# An antibody Fv against phosphoribosyl-ATP pyrophosphatase

The starting design was a 229-residue antibody Fv that lay across the helices and one loop of a phosphoribosyl-ATP pyrophosphatase from Euryarchaeota. All structures and binding effects described here came from computation, and none was observed experimentally.

Target: MILDELYDVLMDRKINPKEGSYTSKLLYHQKGVNKILEKLGEECVELILAVKDGKREEIVYETADLVYHLLVLLVKLDIKLEEIWKELERRRK

Starting design: VH: EVKLQESGGGLVQPGGSMKLSCVASGFEFDDNAMSWVRQSPEKGLEWVAEIDISESGYATHYAESVKGKFIISRDDSKSRLYLQMNSLRAEDTGIYYCVLKPVFEKYEQYWGQGTSVTVSS VL: DIQLTQSPAFMAASPGEKVTITCSVSSSIRTRPLHWYQQKSETSPKPWIYGTEFLASGVPVRFSGSGSGTSYSLTISSMEAEDAATYYCQQSRYYPRTFGGGTKLEIK

Here is the predicted structure of the unmutated complex.
């Protein structure tokens, strides 16, 4: 629902790049996919620190940021969000 | 083309009240958090208040200097942001800017041109 | 409250000179969004750099931003006359949102 909506917006920033868009700048960064990987690493560290601090609001904030960057990665690699759902459903068995 | 137009400023005596308005166009107003930022020669840029979207219950946040004096509100049907300012003092003098921050995307912020508020006897 | 301290408060640079303006943050905002604004006389502040390192629309590539934790900077690789302005940093991680005191940059 909200993740599908977010994915579609991020994909639009790939197909129709927009000057000033953070998403478009990540998708077309001169470092390629490595820039997105750097951001994922940073967001993981921020989430870990938020958990160690025991602050619920910060944990929610950093989790949302991590999810955002994961979706940017999927868009960069042309992996559809439904492929993730299919793998998760396979694991329910 | 995002457009933000502030109005309602002017001269007011200490202890008085004033309501600022910001009209917004060129975007989906109800998808955006909105804030007020003020500027004075003595204090520079100062964040004043912020109001979130309906999905968050219109959560509000205030600078300590204005808590209990100012009330931020929005009318999504009219694409308007408001700031009700009460118990005004000389230190509330400045230019007040309407600022937009998109919720769904990490875009740069957008600023209006400002409206001037002078609190003087 | 997170205090932002800009350094220097004033500086002048010759055309072509490298300029660095710093913003020190009283508590770590890690790699969280620190923003820079440019303001020229009698105009509203303009977004200049957002998310520490990303240039806003229309900003010349001679500008860059970097930093993490408690130390952030705005750099101009080669000063031009049009870059003379006041620059402000802002943190948007914690409430209340806070701004630096500004750095007035003049051309020599």
């Amino acid at each position: 629902m909200i993740l599908d909506e977010l994915y579609d917006v991020l994909m639009d920033r790939k197909i129709n790049p927009k000057e000033g868009s953070y998403t478009s700048k990540l998708l077309y960064h001169q470092k390629g996919v490595n820039k997105i990987l750097e951001k994922l690493g940073e967001e993981c560290v921020e989430l870990i620190l938020a958990v160690k601090d025991g602050k619920r609001e910060e944990i929610v904030y950093e989790t949302a940021d991590l999810v955002y960057h994961l979706l940017v990665l999927l868009v960069k690699l042309d992996i559809k969000l439904e492929e993730i759902w299919k793998e998760l459903e396979r694991r329910r068995k | 083309e995002v457009k933000l137009q502030e109005s309602g400023g002017g001269l007011v005596q200490p202890g008085g009240s004033m309501k600022l308005s910001c009209v917004a166009s060129g975007f989906e107003f109800d998808d955006n958090a909105m804030s007020w930022v003020r500027q004075s020669p003595e204090k520079g840029l100062e964040w004043v208040a912020e109001i979130d979207i309906s999905e968050s219950g219109y959560a509000t946040h205030y600078a300590e200097s204005v808590k209990g004096k100012f009330i931020i509100s929005r009318d999504d049907s009219k694409s308007r942001l408001y700031l009700q300012m009460n118990s005004l003092r000389a230190e509330d003098t400045g230019i007040y800017y309407c600022v937009l921050k998109p919720v769904f995307e990490k875009y740069e912020q957008y600023w209006g041109q400002g409206t001037s508020v002078t609190v003087s006897s | 409250d997170i205090q932002l301290t800009q350094s220097p408060a004033f500086m002048a640079a010759s055309p072509g000179e490298k300029v660095t303006i710093t913003c020190s943050v009283s508590s770590s905002i890690r790699t969280r969004p620190l923003h820079w604004y440019q303001q020229k006389s009698e105009t509203s502040p303009k977004p200049w750099i957002y998310g520490t390192e990303f240039l806003a629309s229309g900003v010349p590539v001679r500008f860059s931003g970097s930093g993490s934790g408690t130390s952030y900077s705005l750099t101009i690789s080669s000063m031009e006359a049009e870059d003379a302005a006041t620059y402000y940093c802002q943190q948007s991680r914690y409430y209340p949102r806070t701004f630096g005191g500004g750095t007035k940059l003049e051309i020599k």

Numbering is sequential along each chain. Antibody residues are marked heavy or light; all others belong to the target.

In CDR-H3, heavy Phe104 touched Ile2, heavy Glu105 paired with Arg13, and heavy Lys106 lay against Tyr22 and Tyr68 while reaching Asp65. Light Tyr50 and light Phe54 gathered around Tyr22 and Lys25, just beyond the Glu19–Ser21 loop. Light Arg30, light Arg32 and light Arg93 faced an acidic patch. Each mutant was compared with the template, the best design up to that point.

## The acidic patch and the Gly20 loop

Changing light arginine 32 to tyrosine left predicted affinity about the same. The CDR-L1 arginine had made salt bridges with Glu43, Glu62 and Asp65; the tyrosine rested against Glu43 and hydrogen-bonded to Asp65. Elsewhere, heavy Tyr110 gained a hydrogen bond to Lys18. A positive charge here seemed dispensable, despite the acidic surroundings.

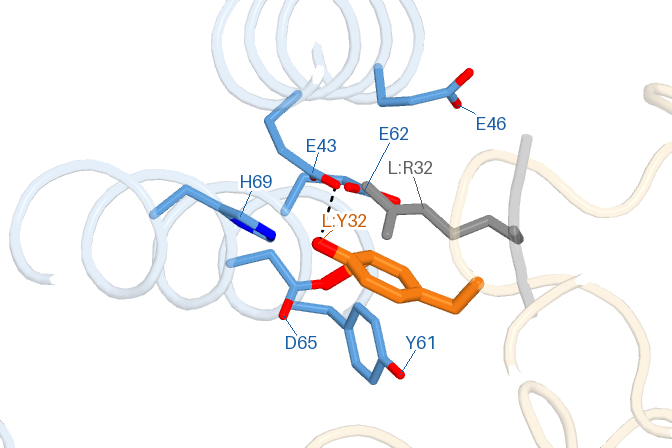
Light arginine 32 to tyrosine near Glu43, Glu62 and Asp65, with the old side chain gray, the new one orange and target residues blue. Only one of the repeated predictions is pictured each time, with dashes for its possible hydrogen bonds; only those that persist from model to model count as bonds in the text.

Heavy tyrosine 107 to histidine, in CDR-H3, also performed on a par with the template in silico. The tyrosine had no consistent partner, whereas histidine met Gly20 and Ser21 and hydrogen-bonded to the Gly20 backbone. Neighbouring residues gained hydrogen bonds, while heavy Lys106 left Tyr68. The extra contacts brought no net benefit, and the edit was not kept.

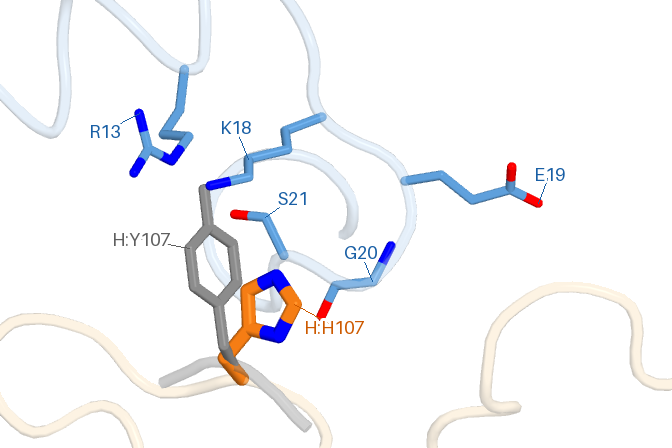
Heavy tyrosine 107 to histidine beside Lys18, Glu19, Gly20 and Ser21.

## The surface around Tyr22 and Lys25

With light phenylalanine 54 changed to tyrosine, the modelled interface was essentially no better or worse. This CDR-L2 ring stayed against Tyr22 and Lys25 but gave up Leu26 and Lys39. Hydrogen bonds appeared elsewhere, while light Arg32 lost its bridges to Glu43 and Asp65. The added hydroxyl appeared tolerable, but the template kept phenylalanine.

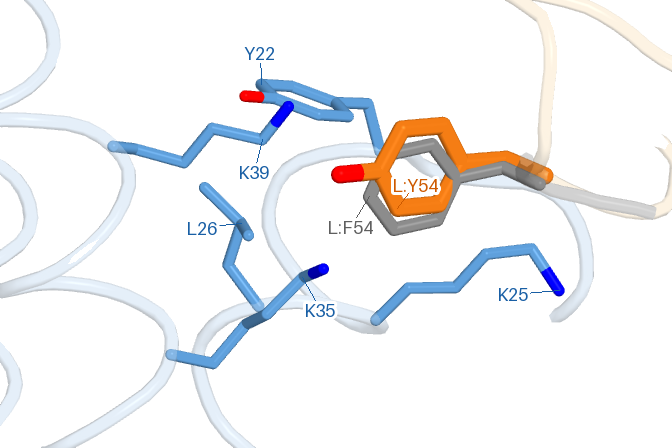
Light phenylalanine 54 to tyrosine with Tyr22, Lys25, Leu26 and Lys39.

The next mutant combined light arginine 32 to asparagine with light tyrosine 50 to phenylalanine, and predicted affinity was higher. Asparagine abandoned the arginine's salt bridges and found no lasting replacement. At framework position 50, hydrogen bonds to the Gly20 and Tyr22 backbone gave way to a ring lying along Gly20, Ser21, Tyr22 and Lys25. Light Tyr94 also settled against Glu58. Close nonpolar contact may have been worth more than the lost polar bonds, though neither edit was tested alone. Both entered the template.

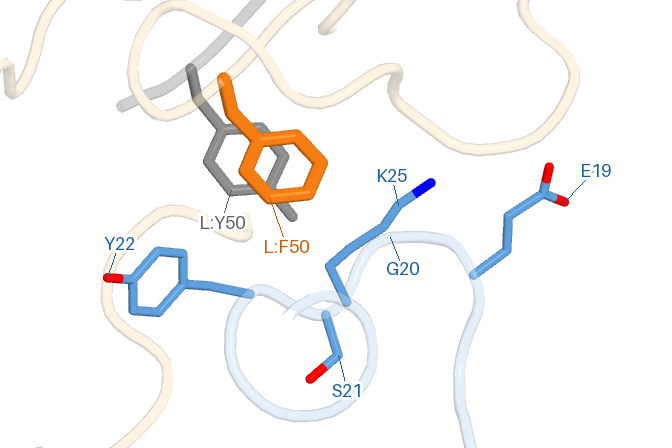
Light tyrosine 50 to phenylalanine beside Gly20, Ser21, Tyr22 and Lys25.

Light phenylalanine 50 to leucine underperformed that new template in silico. Where the ring had spanned Gly20 through Lys25, leucine held no persistent contact. Hydrophobicity alone was apparently insufficient: a flat ring can lie along exposed backbone in a way that a shorter, branched side chain cannot.

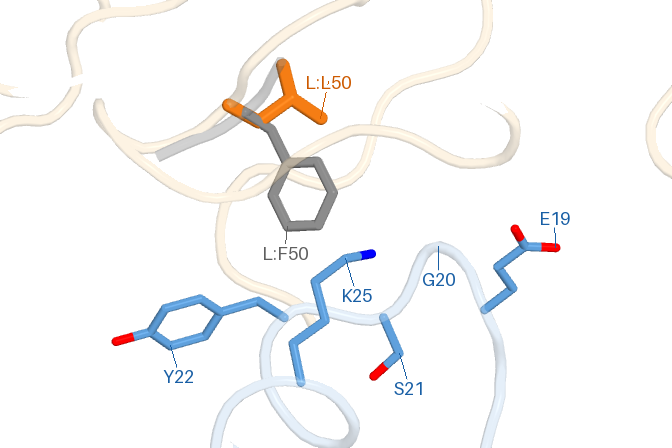
Light phenylalanine 50 to leucine near Gly20, Ser21, Tyr22 and Lys25.

When light phenylalanine 54 was changed to serine, the modelled interface deteriorated. Serine only grazed Tyr22 and Lys25, which the ring had covered. Light Phe50 also slipped off Gly20 and Ser21, and heavy Glu105 lost its hydrogen bond to Ser21, suggesting that the ring at 54 helped seat its neighbours.

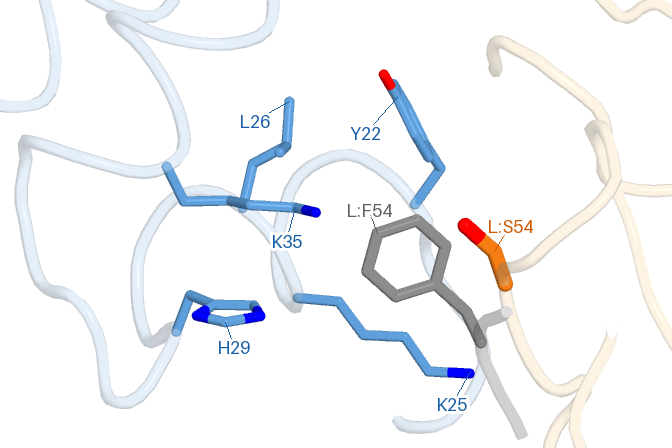
Light phenylalanine 54 to serine with Tyr22, Lys25, Leu26 and His29.

Light phenylalanine 50 to tryptophan, together with light tyrosine 94 to phenylalanine, lowered predicted affinity. Tryptophan merely brushed Gly20 in place of the former broad contact. In CDR-L3, removing the hydroxyl at 94 removed a hydrogen bond to Glu58 and left the ring scarcely in reach of it. New contacts elsewhere, including a bridge from light Arg30 to Glu58, did not compensate. Either edit could have contributed.

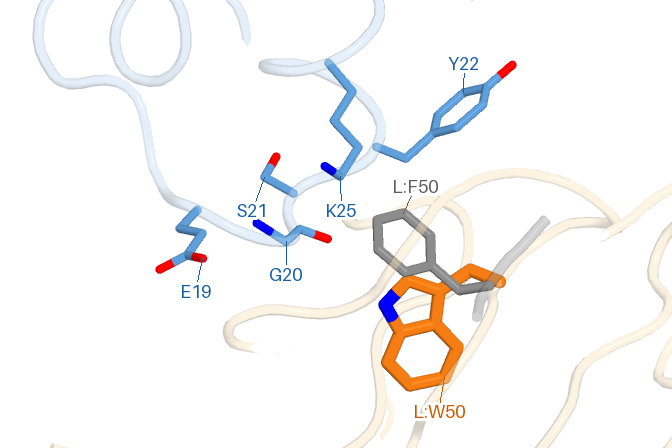
Light phenylalanine 50 to tryptophan near Glu19, Gly20, Ser21 and Tyr22.

A mutant carrying heavy tyrosine 107 to isoleucine and light phenylalanine 54 to tyrosine underperformed in silico. Heavy Tyr107, which in this template leaned on Tyr22, was replaced by a side chain touching Ser21. Light Tyr54 preserved the contacts with Tyr22 and Lys25, and CDR-H3 gained backbone hydrogen bonds. Since tyrosine at 54 had been neutral earlier, isoleucine was the likelier cause, although the template had changed in between.

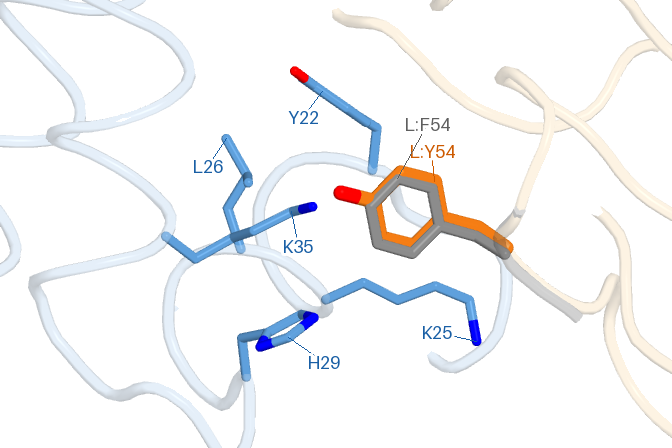
Light phenylalanine 54 to tyrosine with Tyr22, Lys25, His29 and Lys35.

## The N-terminal helix and the Tyr22 surface

Predicted affinity fell when heavy phenylalanine 104 was changed to alanine. The ring had covered Ile2, Glu5, Leu6 and Val9 near the target's N terminus, and the methyl group engaged none of them reliably. Light Tyr94 also drew away from Glu58. Leaving this largely hydrophobic patch uncovered was the probable cost.

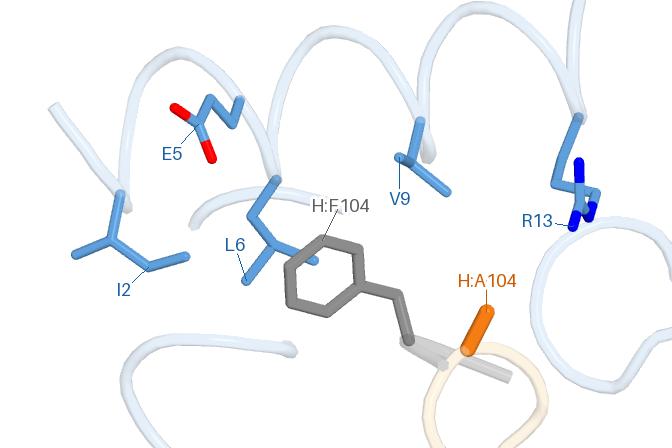
Heavy phenylalanine 104 to alanine facing Ile2, Glu5, Leu6 and Val9.

Light phenylalanine 54 to asparagine made the modelled interface deteriorate. The amide kept Tyr22 but lost Lys25, and light Phe50 came off Ser21. As with serine, a small polar group seemed a poor substitute for a ring that could lie against both the tyrosine and the lysine's aliphatic stem.

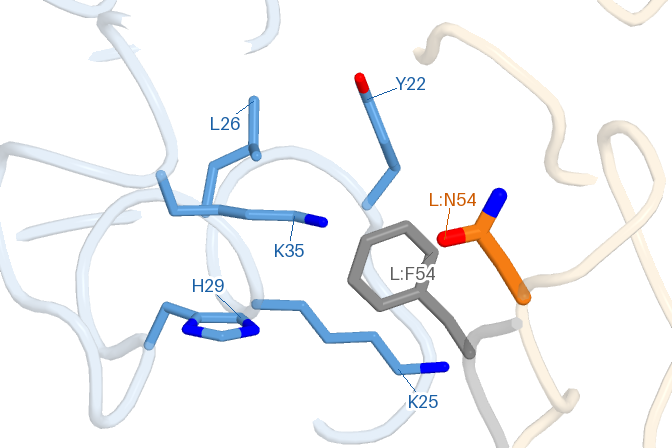
Light phenylalanine 54 to asparagine beside Tyr22, Lys25 and Leu26.

Heavy phenylalanine 104 to leucine outperformed the template in silico. Leucine retained Leu6 and Val9 while releasing Ile2 and Glu5. The rest of CDR-H3 adjusted: heavy Glu105 hydrogen-bonded to Thr23, heavy Lys106 left Tyr68 and made a backbone hydrogen bond with Tyr22, and heavy Tyr107 moved from Tyr22 to Lys18. Unlike alanine, leucine still covered the hydrophobic patch, and its smaller bulk may have let the loop settle. It was carried forward.

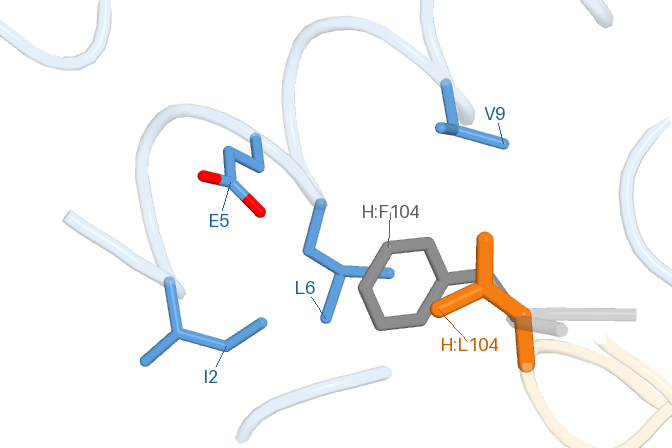
Heavy phenylalanine 104 to leucine facing Ile2, Glu5, Leu6 and Val9.

## CDR-H3 and light position 50 along the Gly20 loop

Shortening heavy glutamate 108 to aspartate gave a lower predicted affinity. Glutamate had rested against Gly20, with a hydrogen bond between their backbones; aspartate bonded to the Tyr22 backbone instead. Heavy Lys106 lost its own backbone bond to Tyr22, and heavy Tyr107 swung from Lys18 and Gly20 back to Tyr22. The charge was unchanged, so the altered seating of the loop was the more plausible explanation.

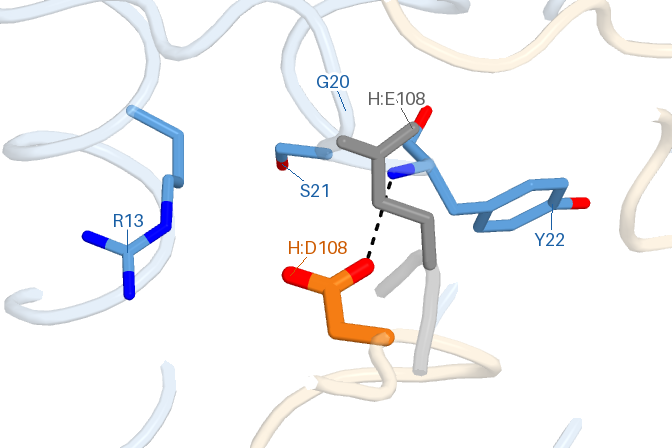
Heavy glutamate 108 to aspartate near Gly20, Ser21 and Tyr22, with the old binder laid onto the new pose.

With heavy tyrosine 107 to tryptophan and light serine 57 to histidine, the modelled interface deteriorated. Tryptophan kept Lys18, Gly20 and Ser21 and added Arg13, while histidine touched Glu19 as serine had. The contacts did not explain the decline, and the two edits could not be separated.

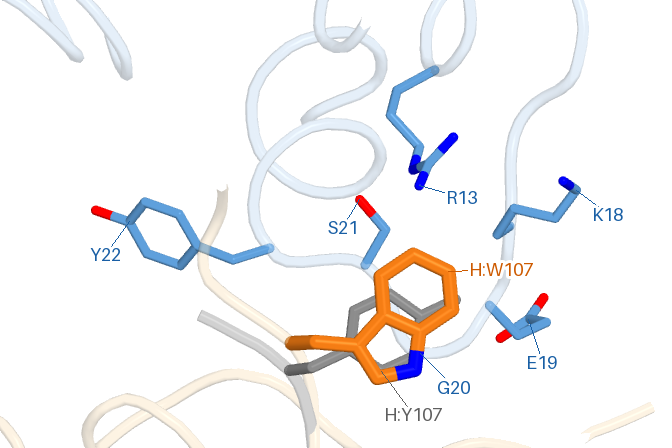
Heavy tyrosine 107 to tryptophan with Arg13, Lys18, Gly20 and Ser21.

Heavy glutamate 105 to tyrosine underperformed by a wide margin in silico. The glutamate had formed a salt bridge with Arg13 and hydrogen bonds with Ser21 and Thr23, including the Thr23 backbone. Tyrosine traded all of that for contact with Val9, and heavy Tyr107 and heavy Glu108 both lifted off Gly20. The carboxylate seemed to tie the target's helix and loop to CDR-H3, a job a neutral ring could not do.

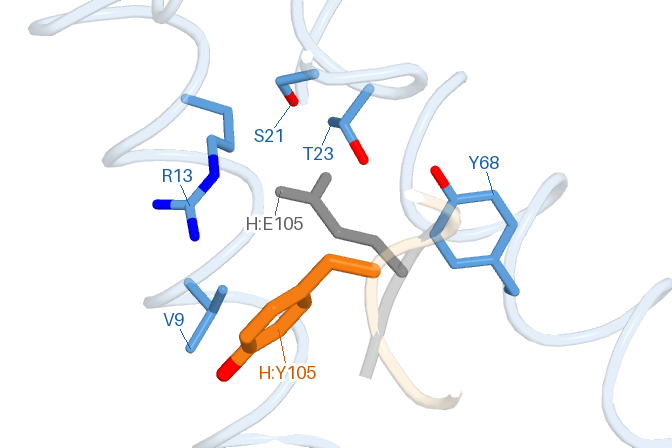
Heavy glutamate 105 to tyrosine among Val9, Arg13, Ser21 and Thr23.

Light phenylalanine 50 to tryptophan, this time alone, made predicted affinity much lower. The indole touched Gly20, Ser21, Tyr22 and Lys25 just as phenylalanine had, so the contacts offered no explanation. The larger ring may have fitted awkwardly, and the result made it a likely contributor to the earlier paired decline.

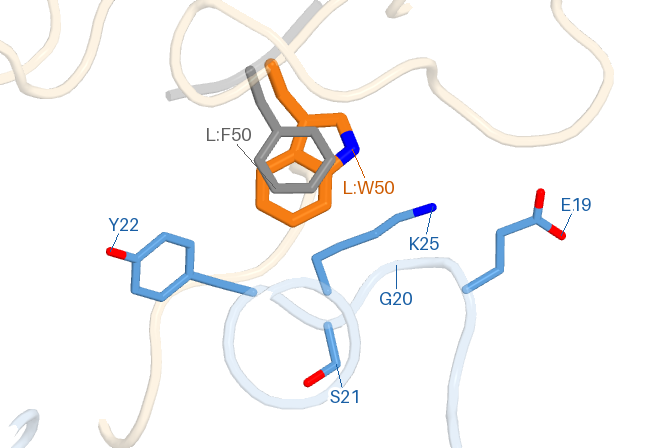
Light phenylalanine 50 to tryptophan against Gly20, Ser21, Tyr22 and Lys25.

## Between Arg13 and Asp65

On changing heavy lysine 106 to arginine, the modelled interface improved. In this template the lysine lay against Tyr22, with a bond between their backbones, but no longer paired with Asp65. Arginine gave up the backbone bond, stayed against Tyr22 and restored the salt bridge. Its longer reach and flat guanidinium probably suited both partners at once. Heavy Leu104 gained Tyr68, and heavy Glu105 exchanged hydrogen bonds to Ser21 and Thr23 for one to the Tyr22 backbone. This mutant became the template.

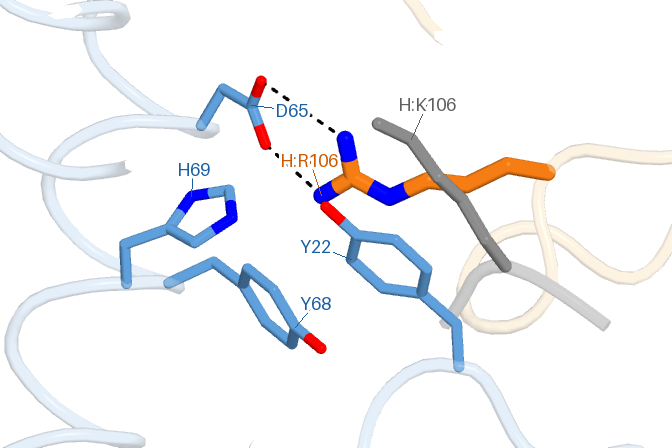
Heavy lysine 106 to arginine with Tyr22, Asp65, Tyr68 and His69.

Heavy glutamate 105 to aspartate lowered predicted affinity. Aspartate kept the Arg13 salt bridge and hydrogen-bonded to Ser21 and Thr23 in place of the Tyr22 backbone. CDR-H3 gained backbone bonds, but heavy Leu104 lost Tyr68, heavy Tyr107 lost its bond to Gly20, and light Arg30 left Leu49. The shorter side chain may have held Arg13 at the price of shifting its neighbours.

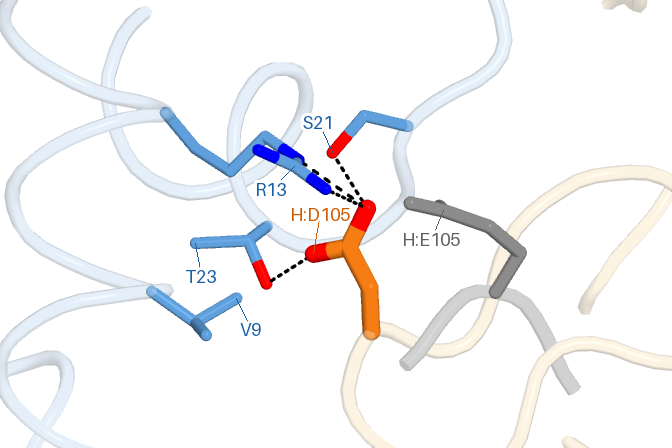
Heavy glutamate 105 to aspartate near Arg13, Ser21 and Thr23, with the old binder laid onto the new pose.

Pairing heavy glutamate 105 to aspartate with light serine 92 to asparagine left the design level with the template in silico. Here aspartate kept the hydrogen bond to the Tyr22 backbone but lost Arg13 and Ser21. Neither residue at light 92, in CDR-L3, engaged the target consistently, though light Thr31 gained Glu46. The contacts did not show why the pair escaped the penalty of aspartate alone, and neither edit was kept.

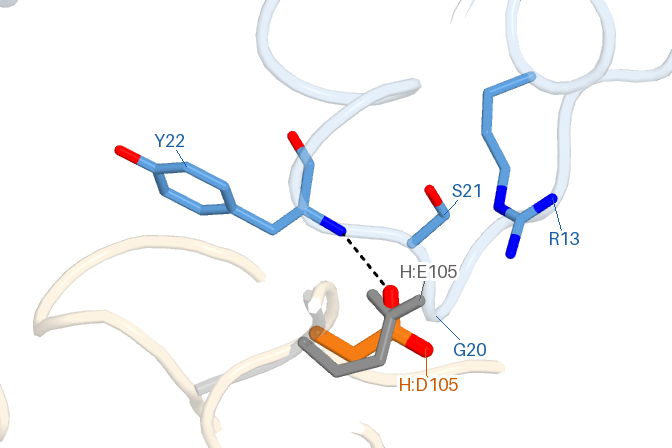
Heavy glutamate 105 to aspartate with Arg13, Gly20, Ser21 and Tyr22.

## What the target wants from a binder

The best design carried light arginine 32 to asparagine, light tyrosine 50 to phenylalanine, heavy phenylalanine 104 to leucine and heavy lysine 106 to arginine. It far outperformed the start in silico, although confidence in its predicted interface was only moderate.

Final design: VH: EVKLQESGGGLVQPGGSMKLSCVASGFEFDDNAMSWVRQSPEKGLEWVAEIDISESGYATHYAESVKGKFIISRDDSKSRLYLQMNSLRAEDTGIYYCVLKPVLERYEQYWGQGTSVTVSS VL: DIQLTQSPAFMAASPGEKVTITCSVSSSIRTNPLHWYQQKSETSPKPWIFGTEFLASGVPVRFSGSGSGTSYSLTISSMEAEDAATYYCQQSRYYPRTFGGGTKLEIK

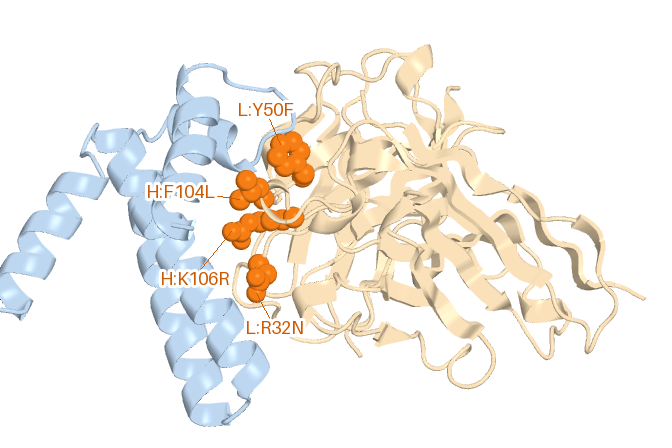
The whole final complex, with the target pale blue, the binder pale orange and side chains that differ from the start as orange spheres.

The predictions favored an interface centred on Tyr22, Lys25 and the loop before them, covered by six-membered rings at light 50 and 54. Phenylalanine suited both, and tyrosine was tolerated at 54. Leucine or tryptophan at 50, and small polar residues at 54, were changes to avoid.

In CDR-H3 they favored a medium-sized hydrophobe at heavy 104, where leucine ended up against Tyr68, glutamate at heavy 105 for Arg13, and arginine at heavy 106 for Tyr22 and Asp65. Glutamate was preferred to aspartate at heavy 108, and nothing tried bettered tyrosine at heavy 107. Stripping 104 down to alanine was costly, and putting tyrosine at 105 much more so.

Light Arg93 kept its salt bridges to Glu58 and Glu62, and light Glu53 its bridge to Lys35, but neither was varied. Light 32 did not need a charge. Overall, the predictions favored side chains of the right size and shape for each spot, and simply adding bulk or hydrogen bonds was no reliable route to a better design.